Scientist: The target is a restriction endonuclease type IV Mrr domain-containing protein from unclassified Thermoplasmatales.

Target sequence: MYPFYQESELINPVSEYFKDKGYKVRYEIRIGFCRADIVAFKDEKTTAVELKLRDWKKAIVQAKNYQLGTNYVYIAIPLSRVYNFLRKAEHYIKNEGIGLLIINEKTLKVNKYINAKHSKKQIGNISFDAVNKKMFKPSKYKFL

Starting nanobody, numbered sequentially: EVQLVESGGGLVQAGGSLRLSCVASGIITSFNFLAWYRQPPGNERDWVATILRDHLSYADSVKGRFTVSRDNAKNTLYLQMNSLEPEDTATYYCWDVENDIWGQGTLVTVSS

Predicted starting complex, target first:
């Protein structure tokens, strides 16, 4: 099916994007008030990703919350949604230092469209080892 | 198969201007989501400018100096670069985001 119907369908393409770049990933990680869909770890660098099909305003609120606990935050959206997202949200995410990943529904390739900036409002940094010991087993296809 | 070919790069003095072209060839299903990126020597590719339908956006470092445009009749994307600075030295790439096709790049060198 060409368009994605559920946000869970974005997990594998985004996970593979980070793994291909040498990151380790964890899923459904609590940061502040919310759970980030994906957190990617490479060395001491941490990147949280919010997967979104709809509701760009909620995505920004959640992404701003993740900036408290990770170095970088991205929103990942399907290519089919990017026009409306950018028209409405580009200014907001750039001002907040939030990046954007685009997922091509046909090829499943992920491309970085807007670079995230290093968070200036971190109050901590999620570590791979500490998160791994504290997290519930995810029901996802892949746990690394 | 679609190919993108950049041209118009070269050596220019600081304060000068160049216009880059990116010509698409082959069967094009869309030409709506196009971007310019640049790769300074020894660095990663950085975003420069985008045309997405009627939405234009620019990196802060080039706003007011660079202008992106498109000629659909010629299947050509342009980047007009004015007031060039040595920091603009890079290989410039065009990217058809929807089809995920990159050009080979064209080198721009800005001398001080």
């Amino acid at each position: 099916m060409y368009p994605f119907y559920q946000e869970s369908e974005l997990i594998n393409p985004v996970s593979e994007y980070f793994k291909d770049k040498g990151y380790k990933v964890r899923y459904e990680i609590r940061i502040g008030f919310c759970r980030a869909d994906i957190v990617a770890f490479k060395d001491e660098k941490t990147t949280a990703v919010e997967l979104k099909l709809r509701d760009w305003k909620k995505a920004i609120v959640q992404a701003k919350n993740y900036q408290l606990g990770t170095n970088y935050v991205y929103i990942a959206i399907p290519l089919s949604r990017v026009y409306n997202f950018l028209r409405k949200a580009e200014h907001y995410i750039k001002n907040e230092g939030i990046g954007l990943l685009i997922i091509n529904e046909k090829t499943l390739k992920v491309n970085k469209y807007i670079n995230a900036k290093h968070s200036k409002k971190q109050i901590g940094n999620i570590s791979f080892d500490a998160v791994n010991k504290k997290m519930f087993k995810p029901s996802k296809y892949k746990f690394l | 198969e679609v190919q993108l070919v950049e041209s118009g790069g070269g050596l220019v003095q600081a304060g000068g201007s160049l216009r880059l072209s990116c010509v698409a060839s082959g069967i094009i299903t869309s030409f709506n989501f196009l971007a310019w990126y640049r790769q300074p020597p020894g660095n990663e590719r950085d975003w420069v400018a985008t045309i997405l339908r009627d939405h234009l956006s620019y990196a802060d470092s080039v706003k007011g100096r660079f202008t992106v445009s498109r000629d659909n009749a010629k299947n050509t994307l342009y980047l007009q670069m004015n007031s060039l600075e040595p920091e603009d030295t890079a290989t410039y790439y065009c990217w058809d985001v929807e089809n995920d096709i990159w050009g080979q790049g064209t080198l721009v060198t800005v001398s001080s």

Every binding outcome here is predicted from modeled complexes, not measured.

Does changing the binder's H to W at position 55 and S to H at position 57 tighten binding?

Colleague: No, predicted binding is far weaker. In CDR2, H55 lies against target L86, and both original residues hydrogen-bond to target E90. The larger rings may crowd that helix, but the mutant has no reliable placement to inspect.

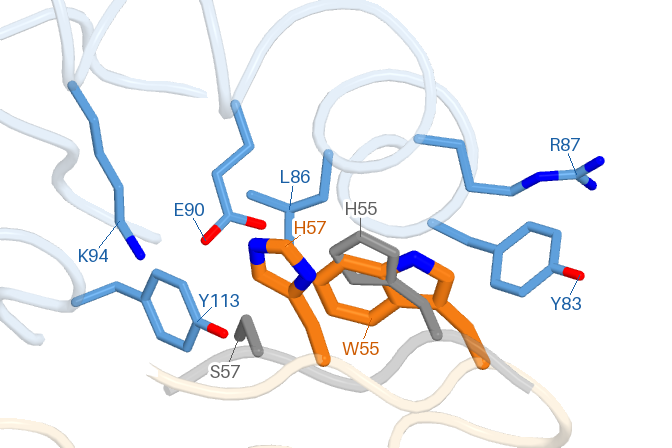
Substitutions H to W at 55 and S to H at 57 near target L86 and E90, with old side chains gray, new ones orange and target residues blue. In every panel, a dashed line is a polar contact in that particular model; the text follows the consensus of the predictions, so the two can differ.

Scientist: Is L to P at position 52, with S to R at position 57, beneficial, detrimental or neutral?

Colleague: Strongly detrimental, by prediction. Binder L52 normally rests on target V82 and Y83. Proline could distort CDR2, and arginine is much longer than the serine it replaces, though the model is too uncertain to separate these effects.

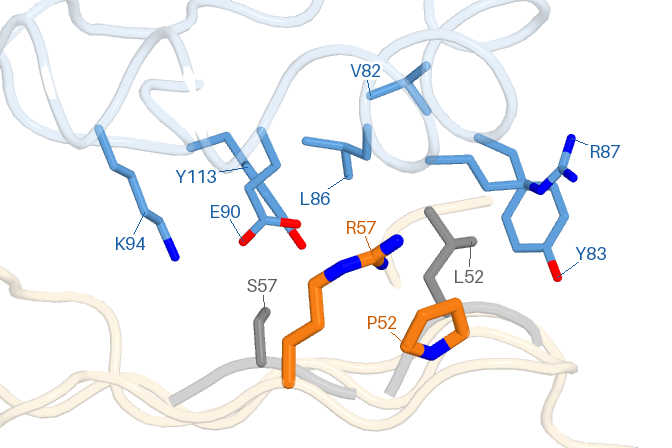
L to P at 52 and S to R at 57, near target V82, Y83 and E90.

Scientist: Gain, loss or neutral for L to I at position 52, D to E at position 54 and S to A at position 57?

Colleague: A large predicted loss, with no dependable pose. Alanine cannot keep serine's hydrogen bond to target E90, and lengthening binder D54 may disturb its bond to target Y83.

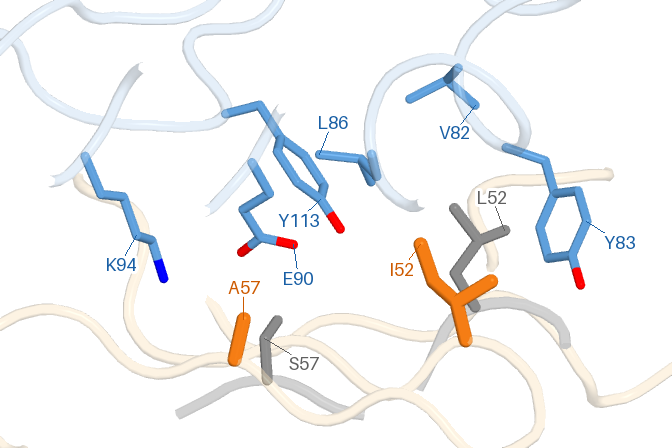
L to I at 52 and S to A at 57, near target V82, Y83 and E90.

Scientist: What happens with L to D at position 52 and R to E at position 53?

Colleague: Predicted binding decreases, and the docking becomes uncertain. Both original residues touch target Y83. Carboxylates probably suit this hydrophobic patch poorly, since burying charge is costly.

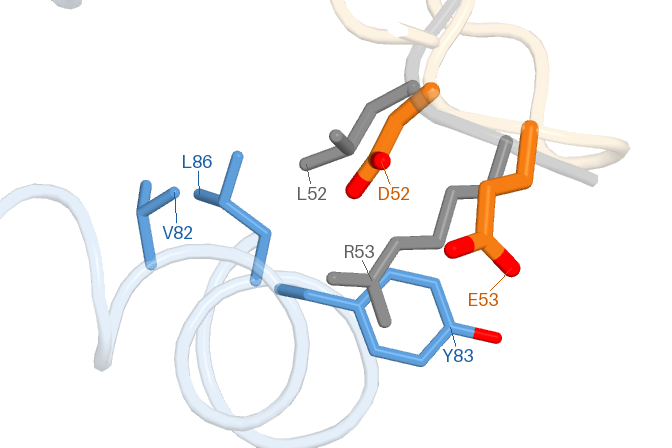
L to D at 52 and R to E at 53, overlaid on the earlier pose beside target V82, Y83 and L86.

Scientist: Are H to F at position 55 and V to L at position 97 beneficial?

Colleague: Yes, highly beneficial in the prediction, and this becomes the working design. Binder F55 gives up the bond to target E90 but lies against L86 and R87. In CDR3, where valine made no lasting contact, L97 reaches target L79 and bonds through its backbone to N104. Added nonpolar contact plausibly helps, though neither substitution is tested alone.

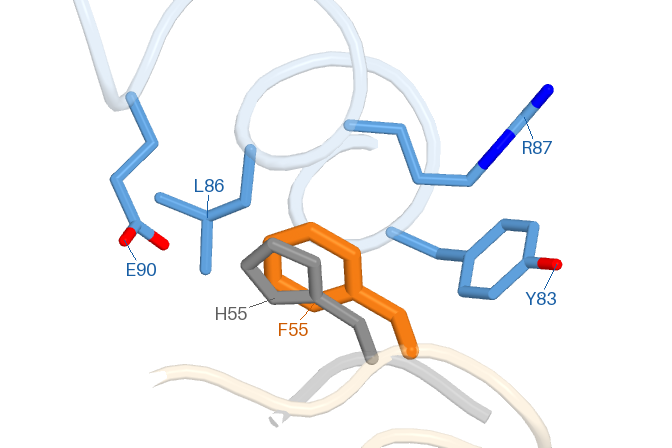
H to F at 55, beside target L86, R87 and E90.

Scientist: Up, down or flat after L to I at position 97 and E to D at position 98?

Colleague: Sharply down, as modeled. Binder I97 still touches target L79 but loses the backbone bond to N104, perhaps because branching near the backbone alters the loop. Position 98 only grazes the target either way.

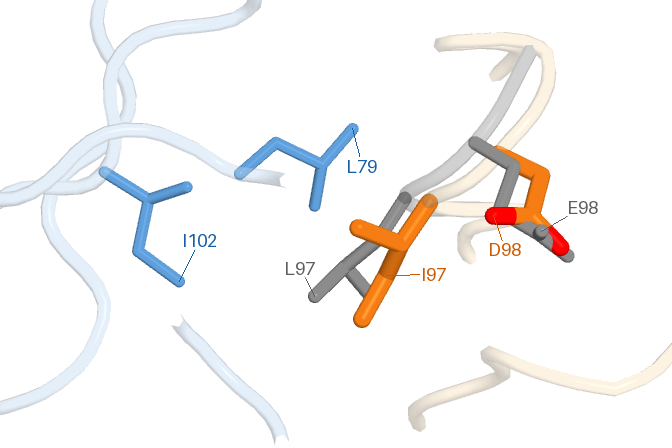
L to I at 97 and E to D at 98, near target L79 and I102.

Scientist: Does L to I at position 52, with L to F at position 56, bind more tightly?

Colleague: No, much less tightly, by prediction. Position 52 still touches target Y83, and 56 still has no stable contact. Binder D60 loses its salt bridge to target K94, but the contacts hardly explain so large a drop.

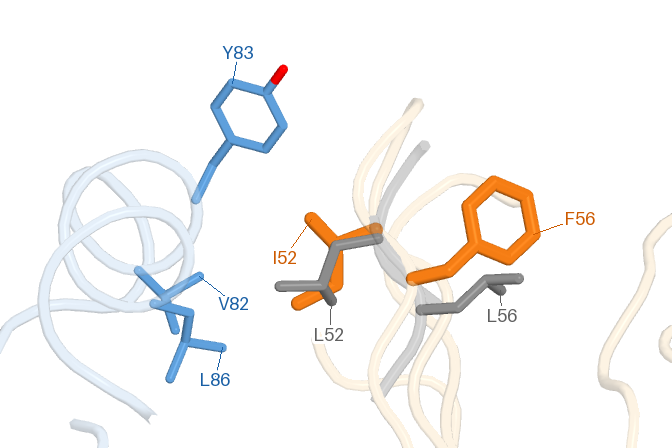
L to I at 52 and L to F at 56, with target V82, Y83 and L86.

Scientist: How would you label F to W at position 33, S to N at position 57 and L to Y at position 97?

Colleague: Strongly detrimental in the model. The binder shifts, and CDR1 position 33 trades target V82 and Y83 for L79 and I102. Binder N57 bonds to target K94 and Y113 instead of E90, while Y97 adds backbone bonds along the target strands. However, binder T50 loses its bond to target Y113, and E44 its salt bridge to K112. New contacts may not repay those displaced.

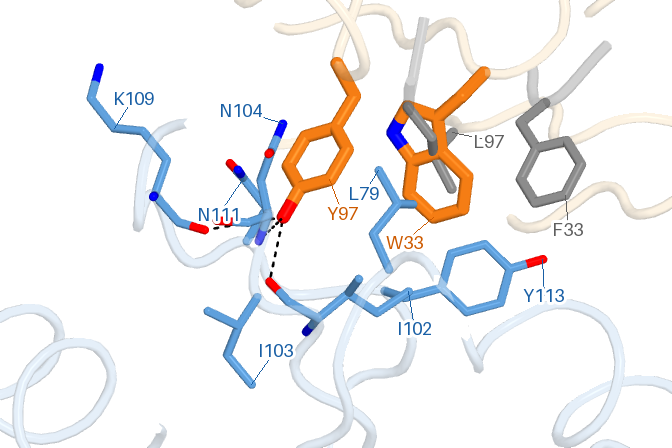
L to Y at 97 and F to W at 33, near target L79, I102, N104 and K109.

Scientist: Gain, loss or neutral for T to I at position 50 and D to S at position 100?

Colleague: A predicted loss. Binder I50 still touches target Y113 but lacks the hydroxyl that bonded to it. Binder S100 keeps a bond to target T107 and exchanges N111 for N104. Salt bridges to target K94 and K112 also disappear, so the cause is unclear.

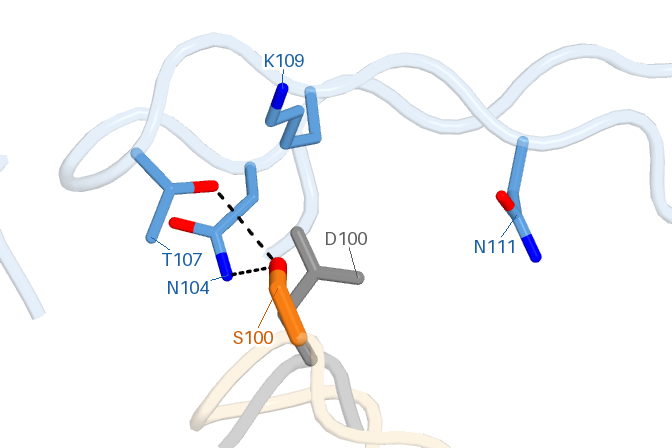
D to S at 100, near target N104, T107, K109 and N111.

Scientist: What follows from R to K at position 53, F to I at position 55 and S to E at position 57?

Colleague: Predicted binding falls steeply, leaving no trustworthy pose. The ring against target L86 and R87 is gone, and glutamate replaces a hydrogen-bond partner of target E90, possibly repelling it.

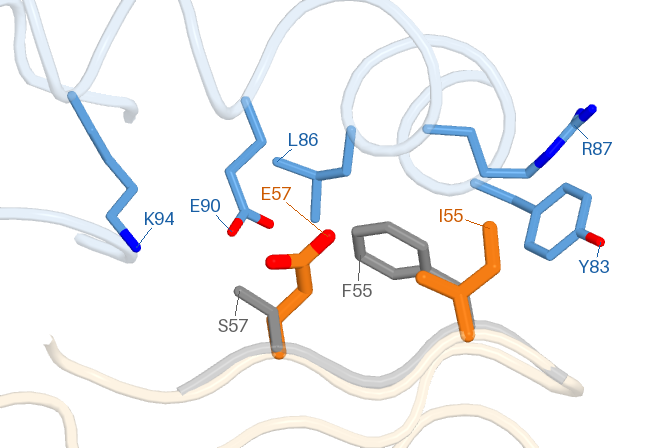
F to I at 55 and S to E at 57, overlaid on the earlier pose near target L86, R87 and E90.

Scientist: Can L to I at position 52, with S to N at position 57, be considered beneficial?

Colleague: Yes, predicted binding improves, and both enter the working design. The binder repositions, and position 52 goes from touching only target Y83 to nestling among V82, Y83, L86, I102 and Y113. Binder N57 leaves target E90 to bond with K94 and the Y113 backbone. Each substitution appeared in weaker mutants, so their value seems to depend on context.

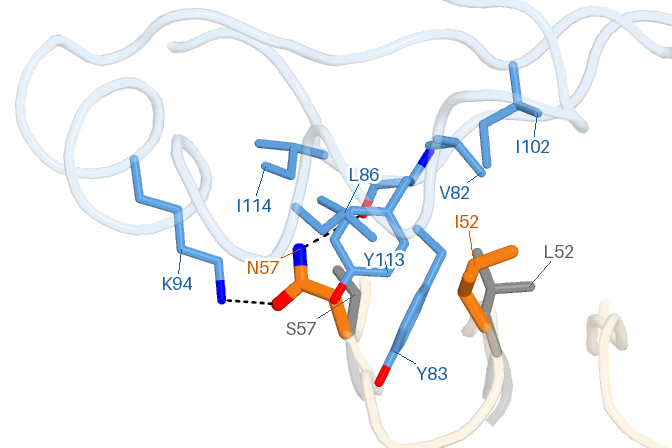
L to I at 52 and S to N at 57, with the old binder overlaid on the new pose, near target V82, K94 and Y113.

Scientist: Up, down or flat with F to L at position 31, L to F at position 56 and L to H at position 97?

Colleague: Up, by prediction, and all are carried forward. Binder H97 keeps the backbone bond to target N104, lies against I102, N104, K109 and N111, and bonds to the K109 backbone. A compact polar ring may suit these strands, although its effect is not isolated. Position 31 stays out of steady contact, and 56 loses its backbone bond to target Y113.

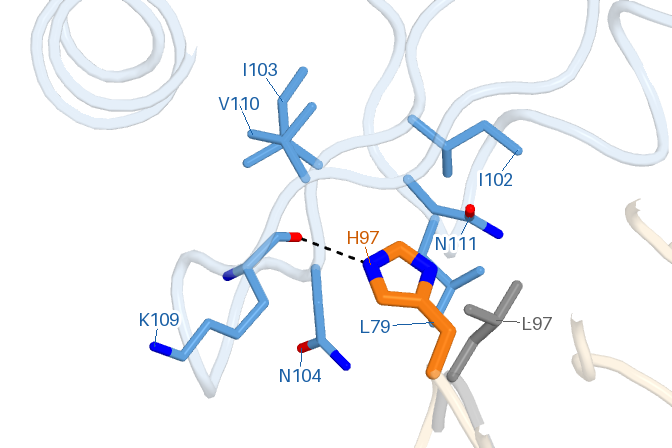
L to H at 97, among target I102, N104, K109 and N111.

Scientist: Is binding tighter with F to L at position 55, F to R at position 56 and D to E at position 100?

Colleague: No, it is predicted to be far weaker. Binder F55 now spans target Y83, L86, R87, E90 and Y113, whereas leucine misses the last two. Binder R56 finds no lasting partner. Although E100 bonds to target N104 and T107, the pose moves, breaking bonds from framework Y37 and W47 to target N111 and K112.

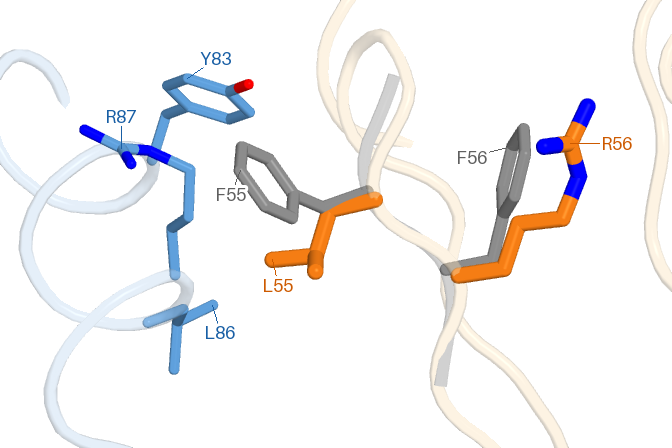
F to L at 55 and F to R at 56, with the old binder overlaid on the new pose, near target Y83, L86 and R87.

Scientist: Which label fits A to G at position 35 and R to F at position 53?

Colleague: Strongly detrimental, as computed. Binder A35 only brushes target N111, while R53 rests on Y83. Glycine might loosen the fold or phenylalanine fit poorly, but no credible pose emerges to tell.

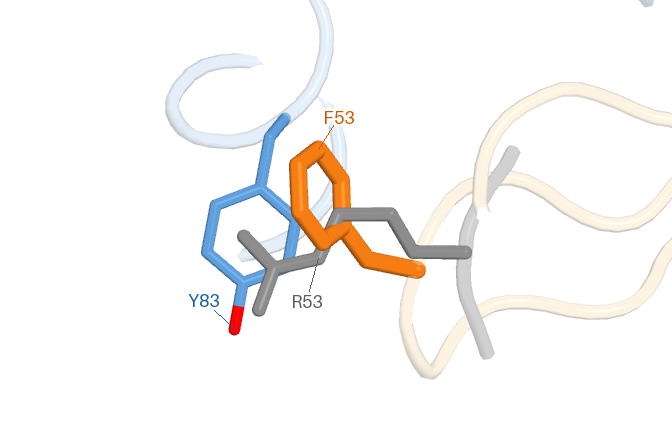
R to F at 53, beside target Y83.

Scientist: Gain, loss or neutral for R to T at position 53, F to N at position 55 and F to K at position 56?

Colleague: A large predicted loss. Binder T53 gains a bond to target Y83, but D54 loses its own, and K56 remains peripheral. Binder N55 merely skims target L86 and Y113, suggesting that a small polar group cannot replace the ring.

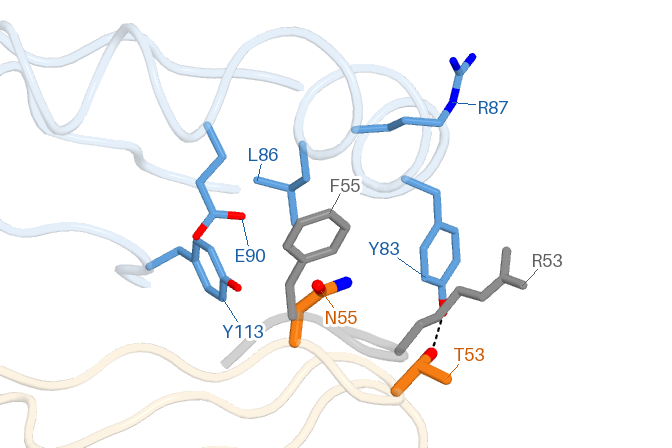
F to N at 55 and R to T at 53, near target Y83, L86 and Y113.

Scientist: What happens with R to I at position 53 and F to Y at position 55?

Colleague: Predicted binding stays about the same, so the working design is unchanged. Binder I53 still touches target Y83, and Y55 keeps phenylalanine's partners, consistent with the shared ring being what matters.

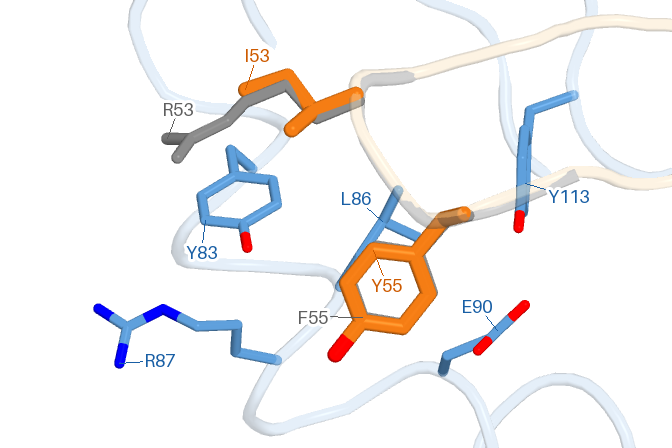
F to Y at 55 and R to I at 53, near target Y83, L86, R87, E90 and Y113.

Scientist: Which design is best overall?

Colleague: The one carrying L31, I52, F55, F56, N57 and H97, predicted to bind far better than the start.

Final sequence: EVQLVESGGGLVQAGGSLRLSCVASGIITSLNFLAWYRQPPGNERDWVATIIRDFFNYADSVKGRFTVSRDNAKNTLYLQMNSLEPEDTATYYCWDHENDIWGQGTLVTVSS

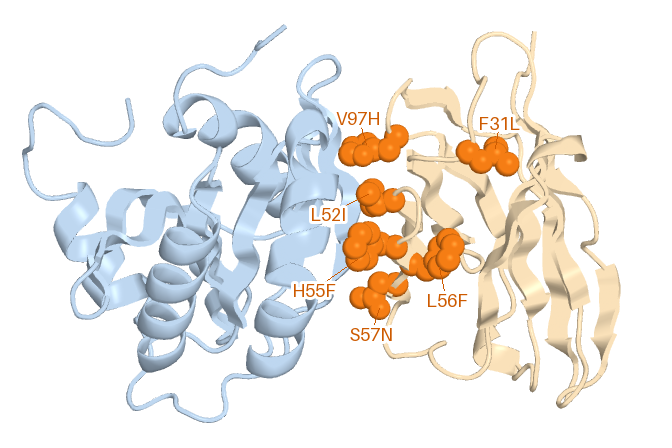
The final complex, with target pale blue, binder pale orange and substituted side chains as orange spheres.

Scientist: What does this target want from a binder?

Colleague: The predictions favor a hydrophobic CDR2 against target V82, Y83, L86 and Y113, with isoleucine at 52 and phenylalanine or tyrosine at 55. Position 53 accepts arginine or isoleucine in that setting. Polar groups anchor the edges: binder D54 to target Y83, and N57, paired with I52, to K94 and Y113. Binder Y37, W47 and T50 hold the target strand around N111 and K112, while H97 in CDR3 meets N104 and K109.

The predictions disfavor proline or charge at 52, nonaromatic residues at 55, and charged or bulky ones at 57. These substitutions all come in combinations, so each preference remains an inference.